User: The target is a DUF1643 domain-containing protein from Alphaproteobacteria: MGDAIISPCGTYRYRLDRPDVFGDFNTAVIMVNPSTADATNDDATIRKLIGFRDRKAWGNLIVGNLFAYRATDVRELATASDPVGPDNDYRLCEIFLDAQQVIFAWGPRSKLPKRLRERWREVDAIARKMHCHPMSIGSPAKDLQPCHPLMLPYTSELQPWPPAALAPEGDAQ

The starting design is a 77-residue minibinder: MLLTDVKQKFKNLVDEWRYAAQHDPTVANFRKVLAKLAGIKALFKSATGGTDAEIQEQLNKANELERFAKINLEEAQ

Predicted structure:
Amino acid sequence: MGDAIISPCGTYRYRLDRPDVFGDFNTAVIMVNPSTADATNDDATIRKLIGFRDRKAWGNLIVGNLFAYRATDVRELATASDPVGPDNDYRLCEIFLDAQQVIFAWGPRSKLPKRLRERWREVDAIARKMHCHPMSIGSPAKDLQPCHPLMLPYTSELQPWPPAALAPEGDAQ
Amino acid sequence: MLLTDVKQKFKNLVDEWRYAAQHDPTVANFRKVLAKLAGIKALFKSATGGTDAEIQEQLNKANELERFAKINLEEAQ
């Protein structure tokens, strides 16, 4: 049974849940922003994540986002007054508390408006403060960001993220 | 066998499958999961101490594990 946390106005999706039938292991996947999926409807990305879940035994799938603003075209984030969403950091903390495994999968920064390209640092800092050990699906993109899952083969293995070469100056784990 | 005891056996098998799927995805391991699962399904069908609805819920979960393990087995070959 699927579920979603959507703001009352419908503008933001803070969380999407796709539980498996076993119910005893939680995997969080952090994407860039929500598209069309809701409590009962899956889009192509969510179907791909379910394919990984079923093959790799990721258990209950919990999806969070860098930006909670719902948009099918990421360029729409540029005109949103608050693309992150007022509750998103709080909801991300709840997601990280629920998860036994955390995967970052938001894709390359170049698809974002320039002023939004550093948001990932804030989410990574939250995860590190909460002692999460984020993973990526396969090797990171050329900008060392964790790859979006849609085009990845199901044989892709989880790897610690960031790779040692990307470790942030002054904030290194 | 009590339903609660069979549920514990099933939980242990789910944990075994999860470990194999994540860390040791071999034909041998997935065949072993499927063989144990067949036995556990028979145990659910004869379990005591639960309602028919509770038993059917467990059989539905066992069928999902079977589906996943068969995918794993096919892809490991």

Where do they meet?

Reply: The binder's helices 1 and 3 face a site made of the target's helical residues R53, D54, R55 and K56 and its loop residues D20, V21, F22, D24, F25, A57 and Y154. All structures and outcomes here are computed rather than measured, so real binding may differ. Each candidate is compared with the incumbent, the best design so far.

User: Binder V14, in helix 1, rests against target F22. With V14->L, is predicted binding stronger or weaker?

Reply: Neither; about equal, so the starting design stays. L14 also touches target F22, and binder K61 now reaches that ring, while binder R18 loses its hydrogen bond to the target's A57 backbone. Either aliphatic side chain seems adequate here.

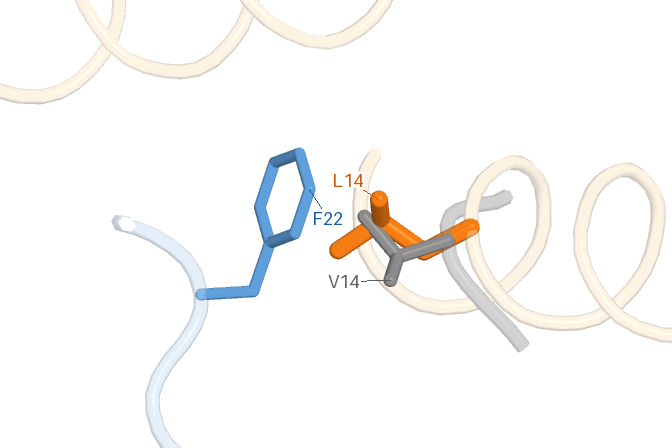
V14->L beside target F22, with the old side chain in gray, the new one in orange and the target in blue. The close-ups each come from a single predicted structure, whose polar contacts are dashed; a bond that most other predictions lack is treated as absent in the text.

User: Binder W17, also in helix 1, lies against target F22 and A57. Is W17->L predicted to be better, worse or the same?

Reply: Far worse, and it is dropped. The candidate has no reliable placement on the target, so its contacts cannot be read. Leucine may be too small to replace the broad indole ring.

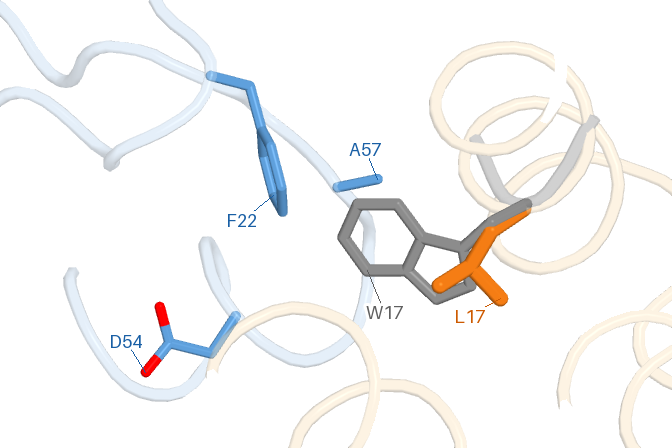
W17->L laid onto the earlier design's pose, with target F22, D54 and A57.

User: Binder Q22, in helix 1, hydrogen-bonds to the backbone of target K56 and A57. Is predicted binding better after Q22->R, or not?

Reply: Better, yes, and this becomes the incumbent. R22 keeps the bond to target A57 and also leans against that residue, although the K56 bond goes, as does binder R18's bond to A57. Arginine probably helps by combining a hydrogen-bond donor with more contact surface, and its charge may suit this acidic neighborhood.

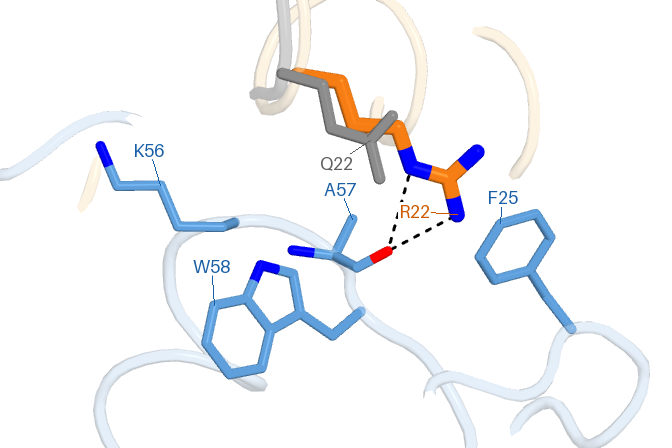
Q22->R with target F25, K56, A57 and W58.

User: Binder F68, in helix 3, contacts target F22 and D54. Tell me plainly whether F68->R helps or harms predicted binding.

Reply: It helps greatly and joins R22 in the incumbent. R68 keeps those contacts and forms salt bridges with target D20 and D54, despite the like charge of target R53 nearby. Binder R18 gains a hydrogen bond to the target's F22 backbone, and binder E64 shifts from target V21 to F22, near D54. The likely gain comes from pairing acidic groups that phenylalanine cannot, while arginine's aliphatic stem still covers the target's ring.

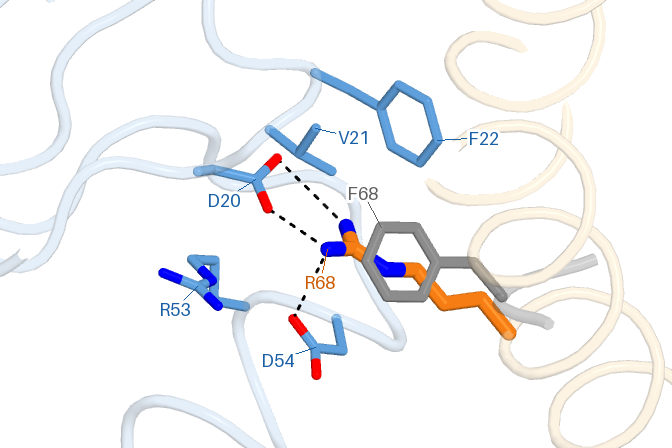
F68->R with target D20, V21, F22, R53 and D54.

User: In this incumbent, binder R67 of helix 3 also forms a salt bridge with target D54. How does predicted affinity change with R67->H?

Reply: It holds about steady, and R67 stays. H67 makes no lasting contact with the target. The lost bridge seems dispensable, perhaps because binder R68 already pairs with target D54.

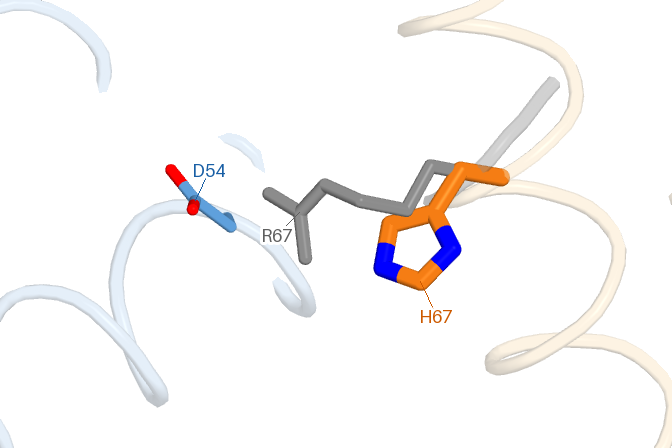
R67->H beside target D54.

User: Binder W17 now touches just target A57. Does W17->Y make predicted binding stronger or weaker?

Reply: Weaker, so W17 remains. Y17 hydrogen-bonds to the target's D54 backbone but gives up the A57 contact. Together with the leucine result, this suggests that tryptophan's size and shape matter, and that a smaller ring with a polar bond is no substitute.

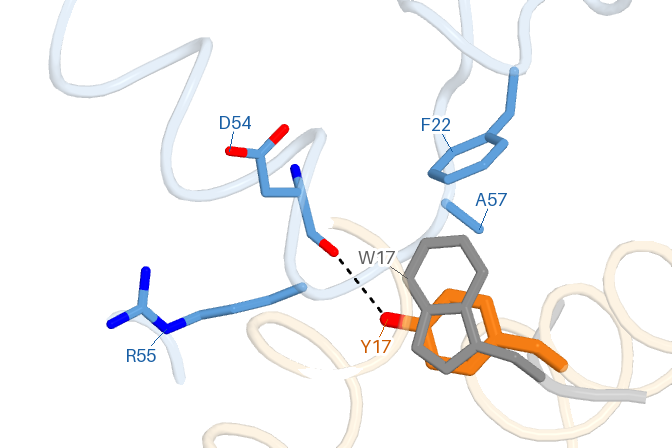
W17->Y with target F22, D54, R55 and A57.

User: Binder R68 pairs with target D20 and D54 and lies against F22. Is R68->L expected to be better, worse or the same as the incumbent?

Reply: Worse, and R68 is retained. L68 still touches target F22 and D54, but the salt bridges vanish, along with binder R18's bond to the F22 backbone. Binder W17 and E64 regain contact with target F22 and V21, respectively. Like phenylalanine, leucine offers only nonpolar surface, which seems insufficient beside these aspartates.

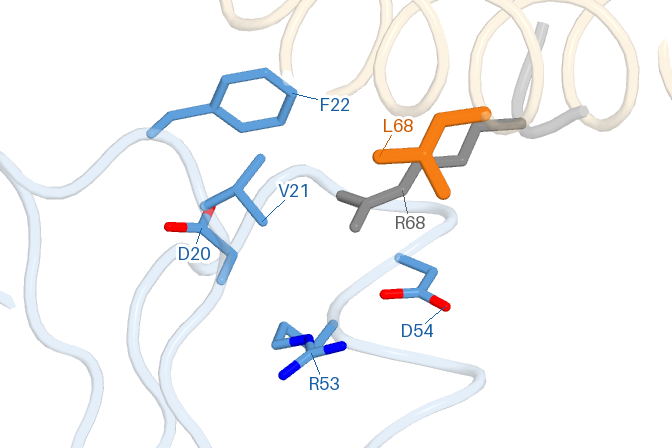
R68->L with target D20, V21, F22, R53 and D54.

User: Binder R18, in helix 1, bonds to the target's F22 backbone, pairs with D24 and touches A57. Is predicted binding better after R18->K?

Reply: Better, yes, and K18 is carried forward alongside R22 and R68. Lysine preserves all those interactions and also nestles against target F22 and D24. Its slimmer tip may fit this loop more closely while supplying the same charge.

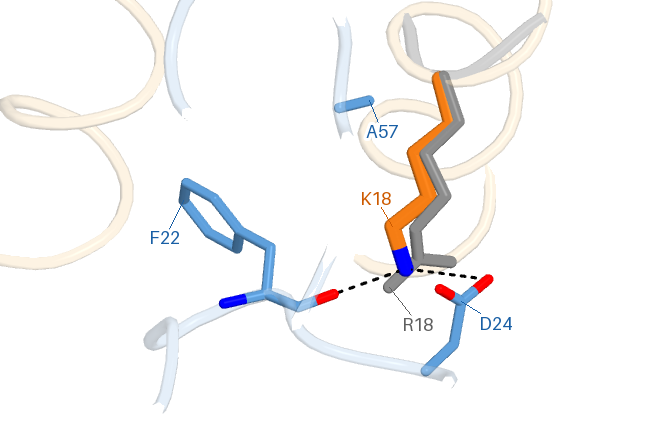
R18->K with target F22, D24 and A57.

User: Binder R22 now forms a salt bridge with target D24, touches F25 and A57, and bonds to the A57 backbone. Does R22->M help or harm in the prediction?

Reply: It harms, so R22 stays. M22 keeps only the contact with target A57, and binder K18 sits less snugly against target D24. Methionine has length but no charge or side-chain donor, and glutamine has a donor but no charge. Arginine probably does best by offering all of these.

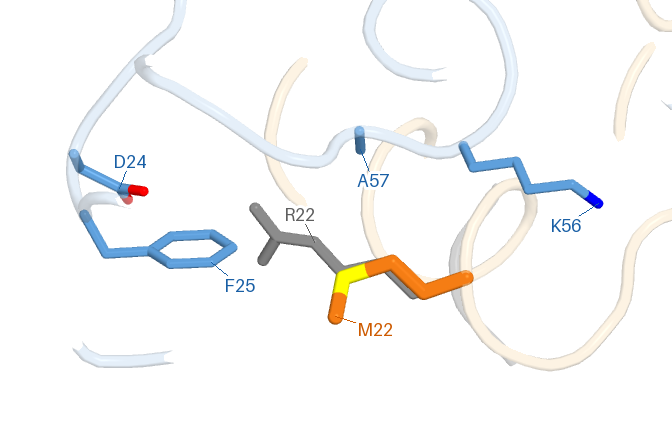
R22->M with target D24, F25, K56 and A57.

User: Back to binder R68, which lies against target F22 and bridges to D20 and D54. What happens to predicted affinity with R68->P?

Reply: It falls sharply, and the incumbent stands. P68 only grazes target D54. Binder K18 loses its close fit against target D24, binder K61 leaves target V21, and binder E64 is no longer near target D54. Proline removes both charge and reach, and may also distort helix 3 because it lacks a backbone NH.

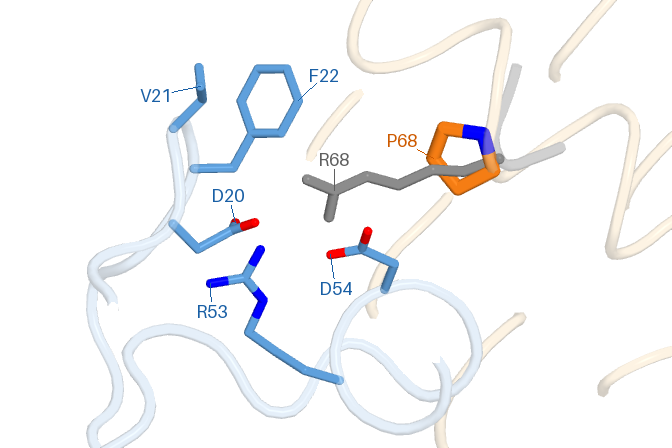
R68->P with target D20, V21, F22, R53 and D54.

User: Binder E64, in helix 3, touches target F22 and sits near the like charge of D54. Is predicted binding stronger or weaker with E64->I?

Reply: Neither; about equal, and E64 stays. I64 contacts target V21 and F22 and removes the like-charge pairing, but binder R67 loses its salt bridge with target D54. Small gains and losses may cancel.

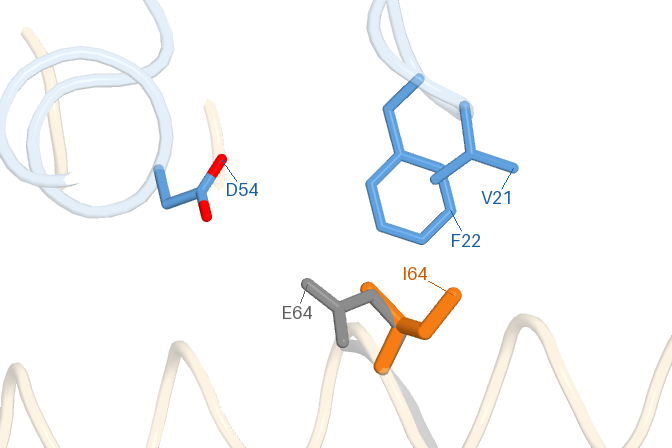
E64->I with target V21, F22 and D54.

User: Binder L65, next along helix 3, also rests on target F22. Is L65->H predicted to be better, worse or the same?

Reply: Worse, so leucine is kept. H65 still meets target F22, while binder E64 loses contact with it. A polar imidazole is probably a poorer partner than leucine for that nonpolar ring.

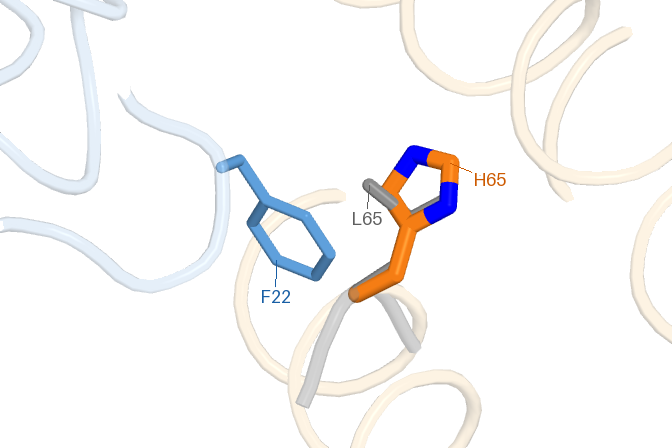
L65->H beside target F22.

User: Binder E75, near the end of helix 3, lies along target R55 and forms a salt bridge with it. Is predicted binding better after E75->K, or not?

Reply: No, it is far worse, and E75 remains. K75 finds no stable contact with the target. The edit removes an attractive pairing and puts a positive charge near target R55, which plausibly accounts for the loss.

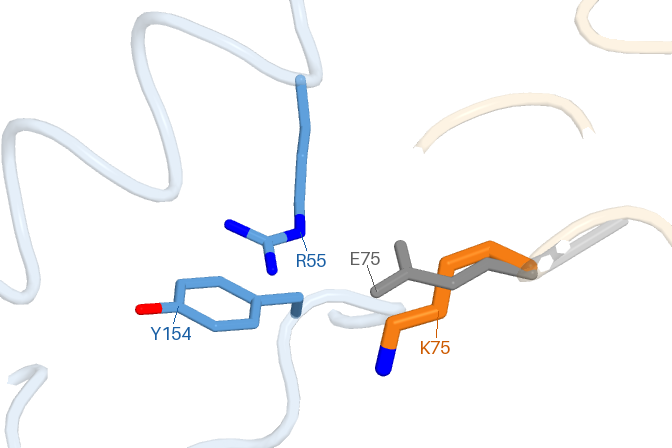
E75->K with target R55 and Y154.

User: Take binder E64 again, against target F22 and near D54. Does E64->L help or harm predicted binding?

Reply: Neither, really, so the incumbent is unchanged. Like isoleucine, L64 touches target V21 and F22, and binder R67's bridge to target D54 disappears. The position seems tolerant, with no net reward for either hydrophobic replacement.

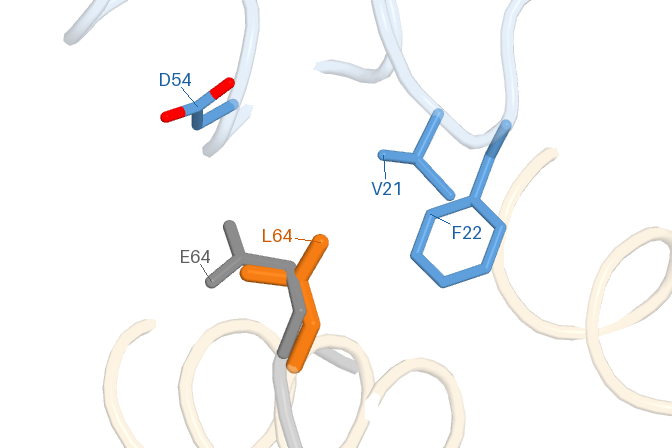
E64->L with target V21, F22 and D54.

User: Binder R68 has its salt bridges to target D20 and D54 and its contact with F22. Describe the change in predicted affinity from R68->K.

Reply: Predicted affinity falls, and R68 stays. K68 keeps the same partners, salt bridges included, so its contacts do not explain the drop. Binder E64 now touches target V21 and approaches the like charge of D20, which might contribute. Charge alone appears insufficient, and arginine's broad guanidinium group may span the aspartates better.

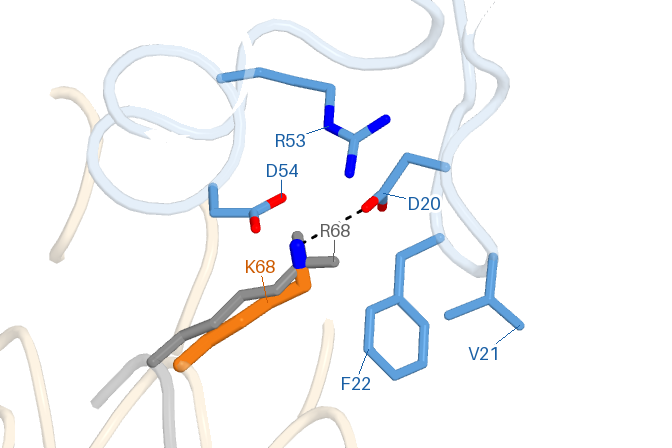
R68->K with target D20, V21, F22, R53 and D54.

User: Binder E75 is still paired with target R55. Would predicted binding be stronger or weaker with E75->Q?

Reply: Weaker, so the edit is set aside. Q75 leaves target R55 and touches T155 instead. Binder K18 and R22 also lose their close packing with target D24 and F25, respectively. Glutamine is nearly glutamate's shape, which points to the negative charge as the important feature.

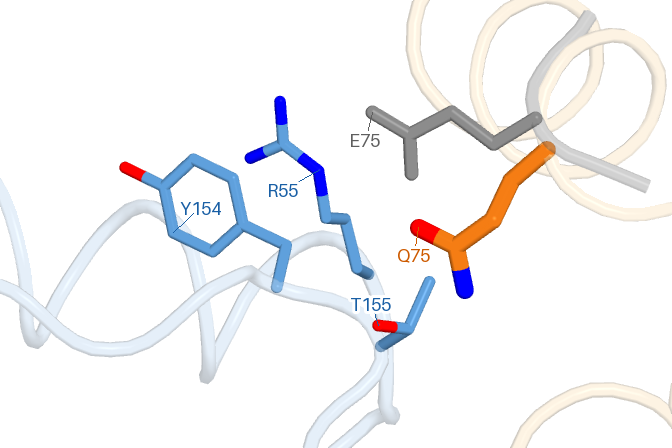
E75->Q with target R55, Y154 and T155.

User: Binder N72, in helix 3, hydrogen-bonds to the target's R55 backbone. Is N72->Q expected to be better, worse or the same?

Reply: About the same, and N72 stays. Q72 keeps the bond and adds contact with target R55, while binder W17 regains target F22. Meanwhile binder K18, E64 and I71 lose touch with target A57, F22 and R55, respectively. Either amide can apparently supply the bond, with the other shifts roughly balancing.

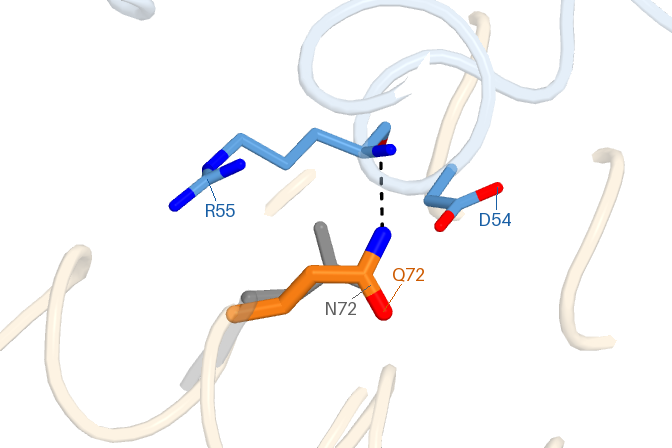
N72->Q with target D54 and R55.

User: Binder E75 lies against target R55 in a salt bridge. Is predicted binding better after E75->R?

Reply: No, it is worse, and E75 is kept. R75 loses target R55 and only brushes Y154 and T155. Lysine, glutamine and arginine all forfeit the salt bridge, the likely common cause, though the contacts do not show why lysine fares worst.

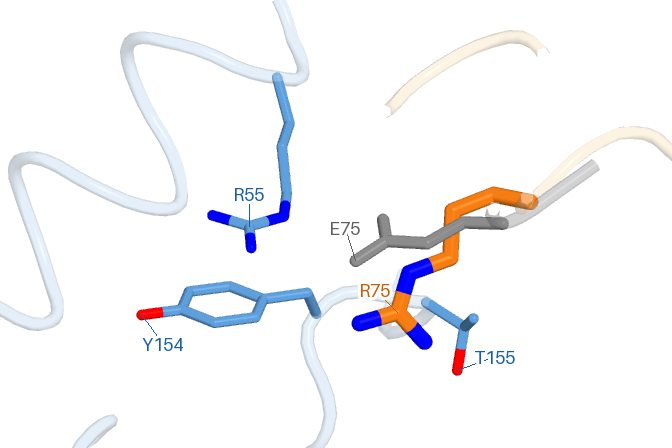
E75->R with target R55, Y154 and T155.

User: Which design comes out best overall?

Reply: The one carrying Q22->R, F68->R and R18->K. It is predicted to bind far better than the starting design, and its interface is modelled with confidence.

Its sequence is: MLLTDVKQKFKNLVDEWKYAARHDPTVANFRKVLAKLAGIKALFKSATGGTDAEIQEQLNKANELERRAKINLEEAQ

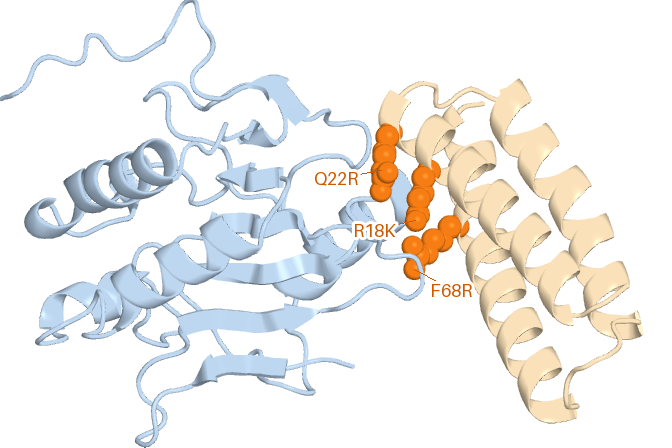
The whole final complex, with the target in pale blue, the binder in pale orange and the side chains that differ from the start as orange spheres.

User: What does this target want from a binder?

Reply: The predictions favor nonpolar cover for target F22, surrounded by matched charges. Binder F10, V14 and L65 provide that cover, with leucine also acceptable at 14. Binder position 17 favors tryptophan, which rests on target A57.

The target's acidic residues favor particular positive side chains. Binder position 68 prefers arginine, reaching target D20 and D54, and gives the largest predicted gain. Near target D24, the binder does best with lysine at 18 and arginine at 22, both of which also bond to the target's backbone. Target R55 calls for glutamate at binder position 75, and its backbone accepts a bond from either asparagine or glutamine at 72. Binder positions 64 and 67 tolerate the replacements tried.

The predictions argue against shrinking binder W17, putting histidine at 65, removing the charge at 22, or neutralizing or reversing it at 75. At 68 they disfavor nonpolar residues, especially proline, and even lysine falls short of arginine.